The starting design was a 126-residue nanobody modelled against a PPM-type phosphatase domain-containing protein from Gammaproteobacteria. Its CDR3 ran alongside the target's first strand, while its CDR2 rested against a neighbouring strand and helix. All structures and binding outcomes described here were computed, not measured.

Target sequence: MRVEYAELSLIGDREDNQDRVAIAANDDAALLIVIDGMGGHADGSRAADAALQSLLDSYQKTPLPMFDPLGFLHLSLSRAHDDVARLGYGQNIDARPRATIAVCLVQDGAAYWAHVGDSRVYHIRRGKLEQRTRDHSHVELLLREGKIKEEEVANHPMRNFVECCLGGDPAIPEMTIGRRQVLESGDVLLLCSDGIWANLRDDDIAGFFKDDSQPLRAWLEALGRRAVQASAPFSDNATAAVLRWLG

Starting design: EVQLVESGGGLVQPGGSLRLSCAASGFTLSDYYMSWVRQAPGKGLEWIGRIYISGAVLYNPSLKSLVTISRDNSKNTLYLQMNSLRAEDTATYYCARGASGGVYVSDSYIDDLDYWGQGTTVTVSS

Structure prediction before any mutation:
């Protein structure tokens, strides 16, 4: 297969970067992972590290091309939850390490993705949004119930409250696993933490990937700079992985 | 100037163990993906594994039971531990630095590697 890819992780205005990102690509498949670690005193970093290694371990044990990509996403995320939750055994429930995650697998000209929390997957075609994941967040619930309007989200008191995460509770969280998405040449898949998307509009984000006149990394770096600038001087860790399907 | 220098190669008997080192200079090793790659005599390049910025590791599945990749950030050094070595593990071993992106084309597991060391040769022979 032929793909262009890039990744980026910016600390922003924080003392530590608790986000993680990885891309693995070979002849049979590409895997993209973005993780937003949550918790104080390095607990977020521990959660993100454990989730990343858990996903990579599951991936390298799986024969490629995968027979059941959706099954892989379900089982690997369930295992990652258990691995993060294990870090918190014996700790106060409020202090337990937690993370959000977005994962995308590309195989046989199709994409498969899943997420837990408010890290996102964007499917972009010719600089326009085809679809994206819906956050497991309180404001997303309120929007769907018609209790607030889209323009009220950015200033909502609960805008940063995440409903689902890896770890913390021993019970497996609700996770959203998307169906198979057929890719067209030039399609872009963007995975990102909330440091990328929280202060940018979806169509502005999608517009960064309108064409291939520059390397994909250059567009991703421009997006990251815009996201950090939009939140300065209080910008979060800003992390993304991007892939362009070339055929 | 970016430099990668491998060391620790040599002659080893079948069943033996060896640890290779890759000293990095001109950049902070932990800011980049780092990989090990090998080339047996008369063969193409074979990817061994990658260590991510976080410290997570991904291995070539056919080599996973034989190798361990690690790093020491205080020494700016990457390591490859090899165990239970066989004659087919005879090769030149390279460390390489990953770019933050790349273009992947079929048969090219190493397209994202922008700087390479000179390599260190391991010979497995009785």
């Amino acid at each position: 297969m032929r793909v262009e890819y890039a990744e980026l992780s910016l600390i922003g205005d924080r003392e530590d970067n608790q986000d993680r990102v990885a891309i693995a690509a070979n002849d049979d498949a590409a895997l993209l992972i973005v993780i937003d670690g949550m918790g104080g005193h390095a607990d977020g970093s521990r959660a993100a590290d454990a989730a990343l290694q858990s996903l990579l371990d599951s991936y390298q044990k799986t024969p490629l091309p995968m027979f059941d990509p959706l099954g892989f996403l379900h089982l690997s995320l369930s295992r990652a939850h258990d691995d993060v939750a294990r870090l918190g055994y014996g700790q106060n429930i409020d202090a337990r390490p937690r993370a959000t995650i977005a994962v995308c697998l590309v195989q046989d000209g199709a994409a498969y993705w899943a997420h837990v929390g408010d890290s996102r997957v964007y499917h972009i075609r010719r600089g326009k949004l085809e679809q994206r994941t819906r956050d497991h967040s309180h404001v997303e619930l309120l929007l769907r119930e018609g209790k607030i309007k889209e323009e009220e989200v950015a200033n909502h008191p609960m805008r940063n409250f995440v409903e689902c995460c890896l770890g913390g509770d021993p019970a497996i969280p609700e996770m959203t696993i998307g169906r198979r998405q057929v890719l067209e040449s030039g399609d872009v898949l963007l995975l990102c933490s909330d440091g990328i998307w929280a202060n940018l509009r979806d169509d502005d984000i999608a517009g960064f990937f309108k064409d291939d006149s520059q390397p994909l990394r250059a567009w991703l770096e421009a997006l990251g700079r815009r996201a950090v600038q939009a939140s300065a001087p209080f910008s979060d860790n800003a992390t993304a992985a991007v892939l362009r399907w070339l055929g | 100037e970016v430099q990668l220098v491998e060391s620790g190669g040599g002659l080893v008997q079948p069943g033996g163990s060896l640890r290779l080192s890759c000293a990095a200079s001109g950049f902070t090793l932990s800011d980049y993906y780092m990989s090990w790659v090998r080339q047996a005599p008369g063969k193409g390049l074979e990817w061994i594994g990658r260590i991510y910025i976080s410290g997570a590791v991904l291995y070539n599945p056919s080599l996973k039971s034989l190798v361990t990749i690690s790093r020491d950030n205080s020494k700016n050094t990457l390591y490859l531990q090899m165990n239970s070595l066989r004659a087919e593990d005879t090769a030149t071993y390279y460390c390489a630095r990953g770019a933050s992106g790349g273009v992947y084309v079929s048969d090219s597991y190493i397209d994202d590697l922008d700087y390479w060391g000179q390599g260190t040769t391991v010979t497995v022979s009785s």

Residues are numbered sequentially along each chain, not by an antibody scheme. The binder's Ser100, Gly102 and Tyr104 paired backbone to backbone with the target's Glu7, Tyr5 and Val3. In CDR2, Arg50 and Tyr52 hydrogen-bonded to the backbone of target Ile23, and binder residues 56 to 59 lay along the helix.

## Candidate 1: Y52S and Y104M

Besides bonding to target Ile23, binder Tyr52 had packed against the target's Ala22 and Leu56. Binder Tyr104 had covered target residues Ala25 to Asp27 and hydrogen-bonded to the last of them. With both swaps in the sequence, predicted affinity was far lower, and no reliable pose emerged. Losing two aromatic rings probably stripped packing from both patches, though neither swap was isolated.

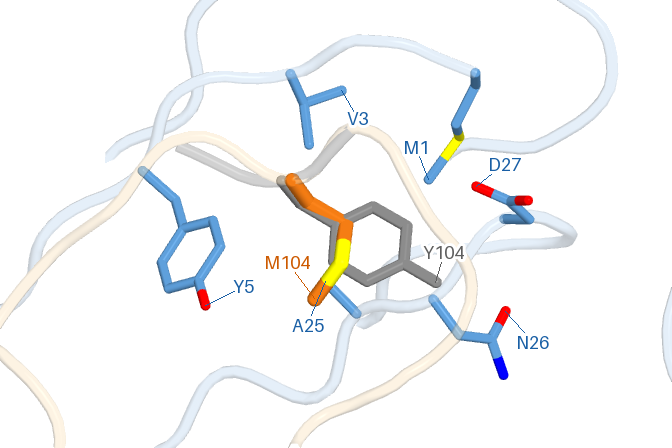
Y104M near target Val3 and Ala25 to Asp27, with the old side chain gray, the new one orange and target residues blue. Only one of the repeated predictions is pictured each time, with dashes for its possible hydrogen bonds; the description keeps to bonds found in a majority of the models.

## Candidate 2: Y59G and G102R

The binder's Tyr59 and Gly102 had bonded through their backbones to target Gln60 and Tyr5, respectively. The pair of swaps greatly weakened predicted affinity, leaving the binder's placement uncertain. Arginine may have crowded the strand pairing, or glycine may have slackened CDR2.

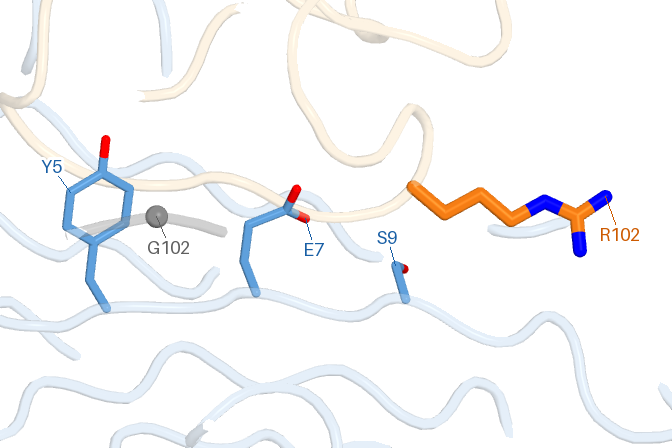
G102R laid onto the earlier design's pose, beside target Tyr5, Glu7 and Ser9.

## Candidate 3: L58H and Y104R

Binder Leu58 had leaned on target Gln60, and binder Tyr104 on target Ala25 to Asp27. Grafting these swaps onto the incumbent, still the starting design, sharply loosened its modelled grip. No dependable pose remained to explain why, although both swaps put more polar groups where packing had been.

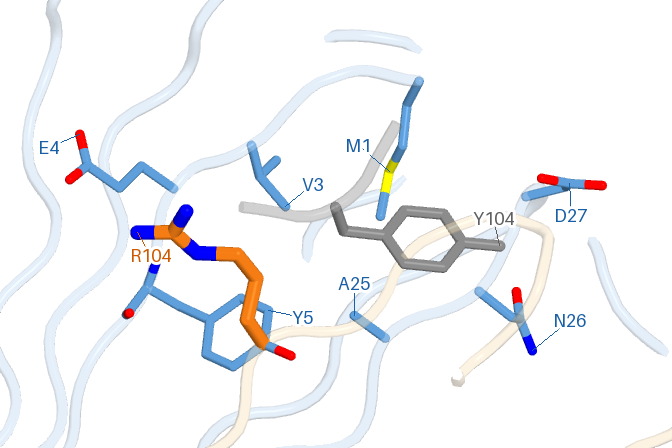
Y104R laid onto the earlier design's pose, near target Val3 and Ala25 to Asp27.

## Candidate 4: V105D and Y109I

Binder Val105 had only grazed the target's Met1 and Arg2, while binder Tyr109 lay against target Asn26. Predicted target engagement improved, and this candidate became the incumbent.

The new Asp105 formed a salt bridge with target Arg2, and binder Ser106 gained a backbone bond to target Met1. The new Ile109 made no lasting contact, so the charge pair was the likelier source of the gain.

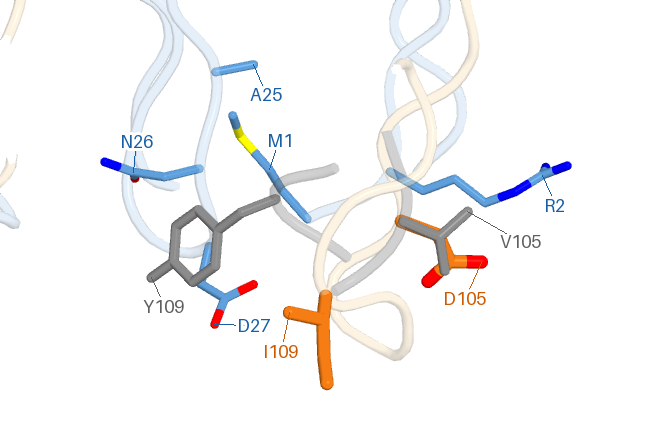
V105D and Y109I with target Met1, Arg2 and Ala25 to Asp27.

## Candidate 5: Y104S and D107G

In the incumbent, Tyr104 still covered target Ala25 to Asp27, whereas binder Asp107 had no steady partner. Once both were swapped, computed affinity was lower.

Serine kept only the backbone bond to target Val3. Binder Gly107 bonded to target Asn26 and Asp27, and binder Ser106 exchanged target Met1 for Asp27. These backbone bonds apparently did not repay the loss of the ring.

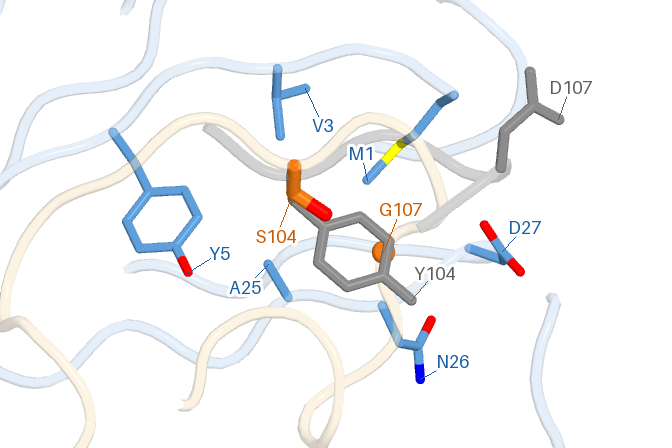
Y104S and D107G with target Met1, Val3, Asn26 and Asp27.

## Candidate 6: Y104S

Here the only swap removed the binder tyrosine lying over target Ala25 to Asp27. It weakened predicted affinity. The backbone bond to target Val3 survived, but the ring's contacts vanished, as did the bond from binder Ser106 to target Met1 and the packing of binder Asp112 against target Tyr5. In this setting the tyrosine seemed to steady CDR3.

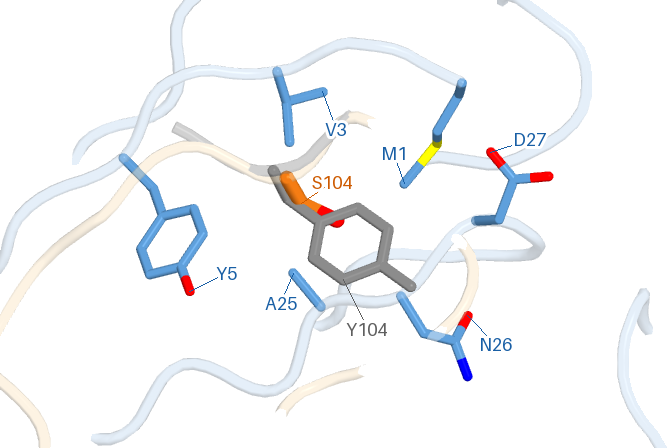
Y104S with target Val3, Tyr5 and Ala25 to Asp27.

## Candidate 7: G102Y, V103A and Y104A

Binder Gly102, Val103 and Tyr104 had followed the target strand, meeting its Tyr5, Glu4 and Val3 in turn. Grafted onto the incumbent, the swaps greatly loosened its predicted grip, and no trustworthy pose resulted. Added bulk at 102, reduced packing at 103 and 104, or both could have upset the pairing.

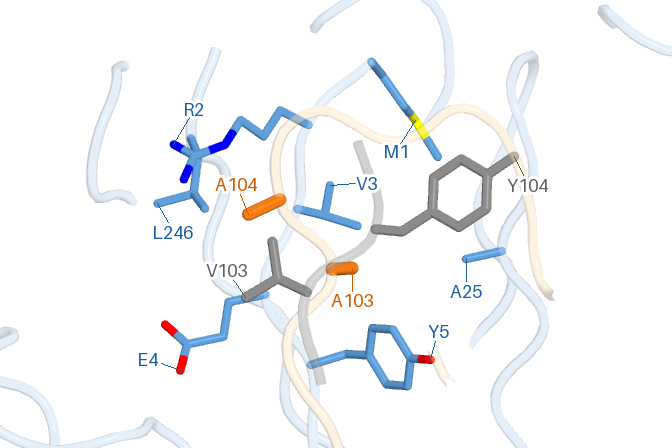
Y104A and V103A laid onto the earlier design's pose, along target Met1 to Tyr5.

## Candidate 8: A99P

Binder Ala99 had merely brushed target Arg217. The swap's computed effect on engagement was a large reduction, with no settled pose. So light a contact hardly explained this; proline may have forced an unsuitable backbone shape just ahead of the paired segment.

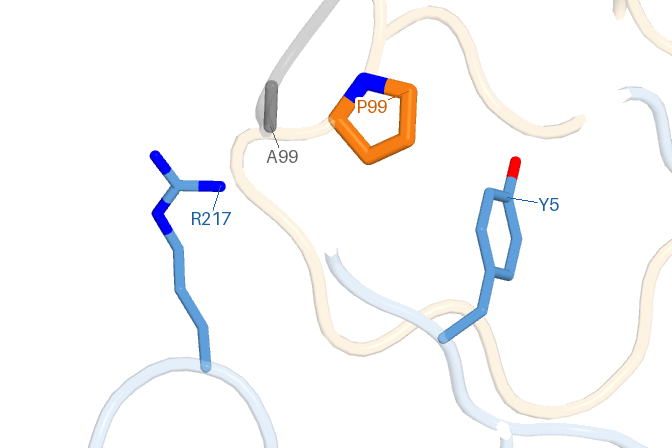
A99P with target Tyr5 and Arg217.

## Candidate 9: S100P, D107G and I109Y

Binder Ser100 had paired with the backbone of target Glu7, while binder Asp107 and Ile109 lacked stable contacts. With all three swaps in place, predicted affinity was higher, giving a new incumbent.

Pro100 kept the backbone bond and added packing against target Glu7 and Arg217. Binder Gly107 bonded to target Asp27, and the restored Tyr109 settled against target Ala24 and Ala25. Together these apparently outweighed contacts lost at target Met1 and Tyr5. Proline may also have stiffened the loop usefully, but its share could not be separated.

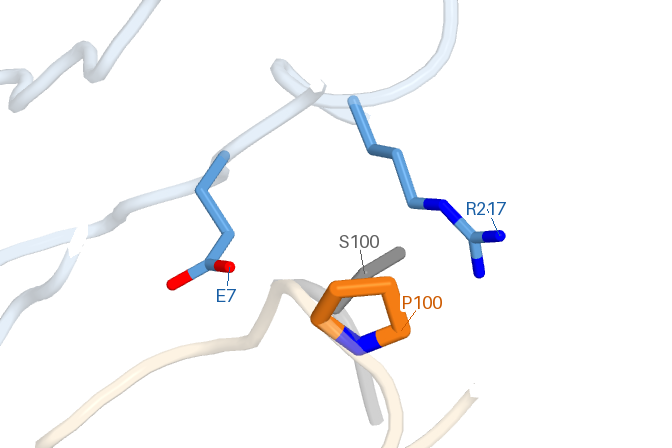
S100P with target Glu7 and Arg217.

## Candidate 10: S54A

Binder Ser54 had skimmed the target's Arg20, Asp49 and Leu52. The swap left predicted affinity about as it was and was not kept. Alanine packed against target Arg20, presumably too small a gain to matter.

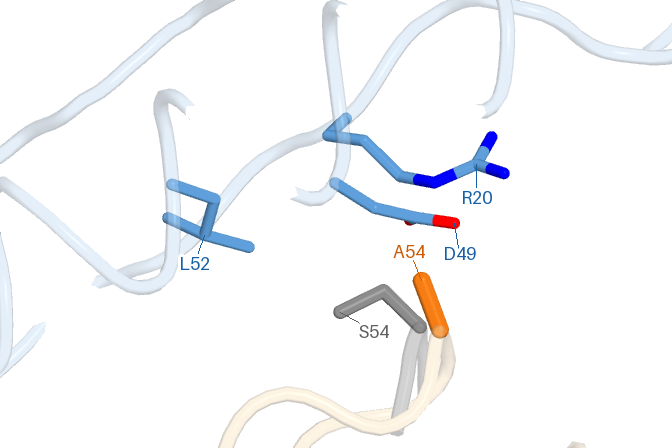
S54A with target Arg20, Asp49 and Leu52.

## Candidate 11: Y104S

Binder Tyr104 still lay across target Ala25 to Asp27, now in a loop carrying Pro100, Gly107 and Tyr109. Grafting serine onto this incumbent improved its modelled grip, and the swap was carried forward.

Ser104 stayed paired with target Val3, and both touched target Ala25 and bonded to its backbone. Binder Val103 gained packing against target Arg2, though binder Gly107 lost its bond to target Asp27. With binder Tyr109 covering target Ala25, a second ring may have become dispensable in the altered loop. Gly107 alone had not sufficed in candidate 5.

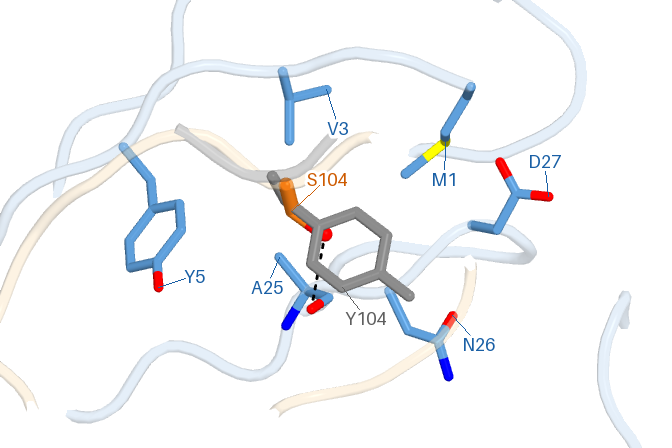
Y104S with target Val3 and Ala25 to Asp27.

## Candidate 12: R50I, S54W and V57N

Binder Arg50 had bonded to target Ile23, Ser54 had grazed target Arg20, and the backbone of binder Val57 had bonded to target Gln53. Predicted engagement was comparable to that of the incumbent, which stayed.

Isoleucine lost the bond, tryptophan packed against target Asn17 and Arg20, and asparagine preserved the backbone contact. Gains and losses may have cancelled.

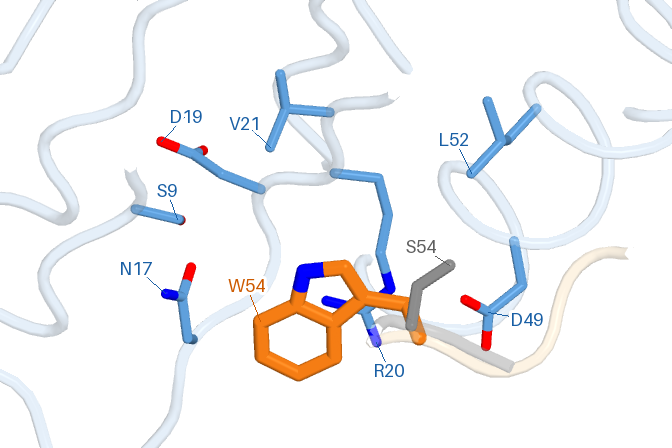
S54W with target Asn17, Arg20, Asp49 and Leu52.

## Candidate 13: S54I, G101S and G102Y

Binder Ser54 and Gly101 had made only glancing contacts, the latter with target Tyr5 and Ala6, while binder Gly102 paired with target Tyr5. With these swaps present, expected affinity was far lower, and the binder had no reliable placement. Every candidate replacing Gly102 had fared this way, suggesting little room for a large side chain, although that position was never changed alone.

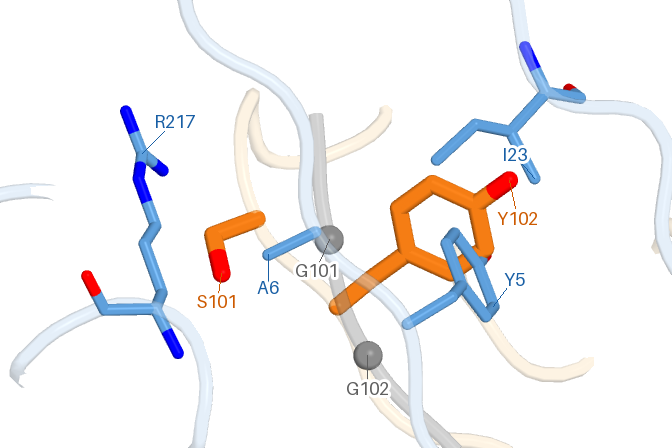
G102Y and G101S laid onto the earlier design's pose, near target Tyr5, Ala6, Ile23 and Arg217.

## Candidate 14: I53L

Binder Ile53 had scarcely reached target Glu7. The swap improved predicted affinity and was kept. Leucine touched the same residue just as lightly, so the contacts did not explain the gain.

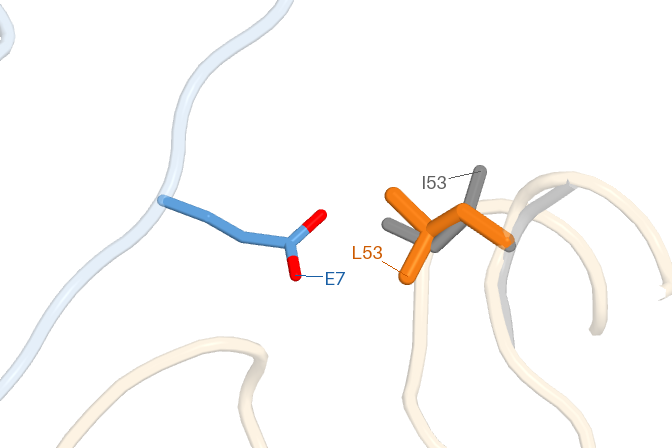
I53L with target Glu7.

## The final design and the target's preferences

Candidate 14 was the best overall, with predicted binding far better than the start. It carried I53L, S100P, Y104S, V105D and D107G.

Final design: EVQLVESGGGLVQPGGSLRLSCAASGFTLSDYYMSWVRQAPGKGLEWIGRIYLSGAVLYNPSLKSLVTISRDNSKNTLYLQMNSLRAEDTATYYCARGAPGGVSDSGSYIDDLDYWGQGTTVTVSS

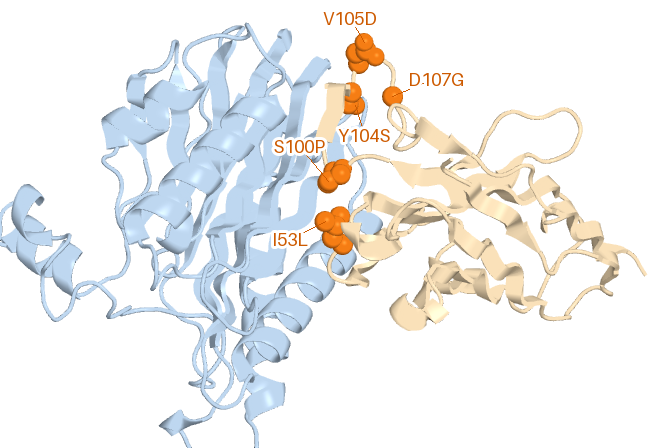
The final complex, with the target pale blue, the binder pale orange and side chains that differ from the start as orange spheres.

The predictions favored a CDR3 paired backbone to backbone with the target's Val3, Tyr5 and Glu7. The preferred loop had proline at 100, glycine at 102, an acidic residue at 105 facing target Arg2, glycine at 107 and tyrosine at 109 over target Ala24 to Asn26. Serine outdid tyrosine at 104 only in that setting. In CDR2, the best design had leucine at 53, aromatic Tyr52 against target Ala22, Ile23 and Leu56, and nonpolar Leu58 against the helix, while position 54 tolerated both small and large side chains.

The predictions argued against proline at 99 and, on the evidence of combined swaps only, against bulk at 102 or replacing the binder's Tyr52, Leu58 or Tyr59 with small or polar residues.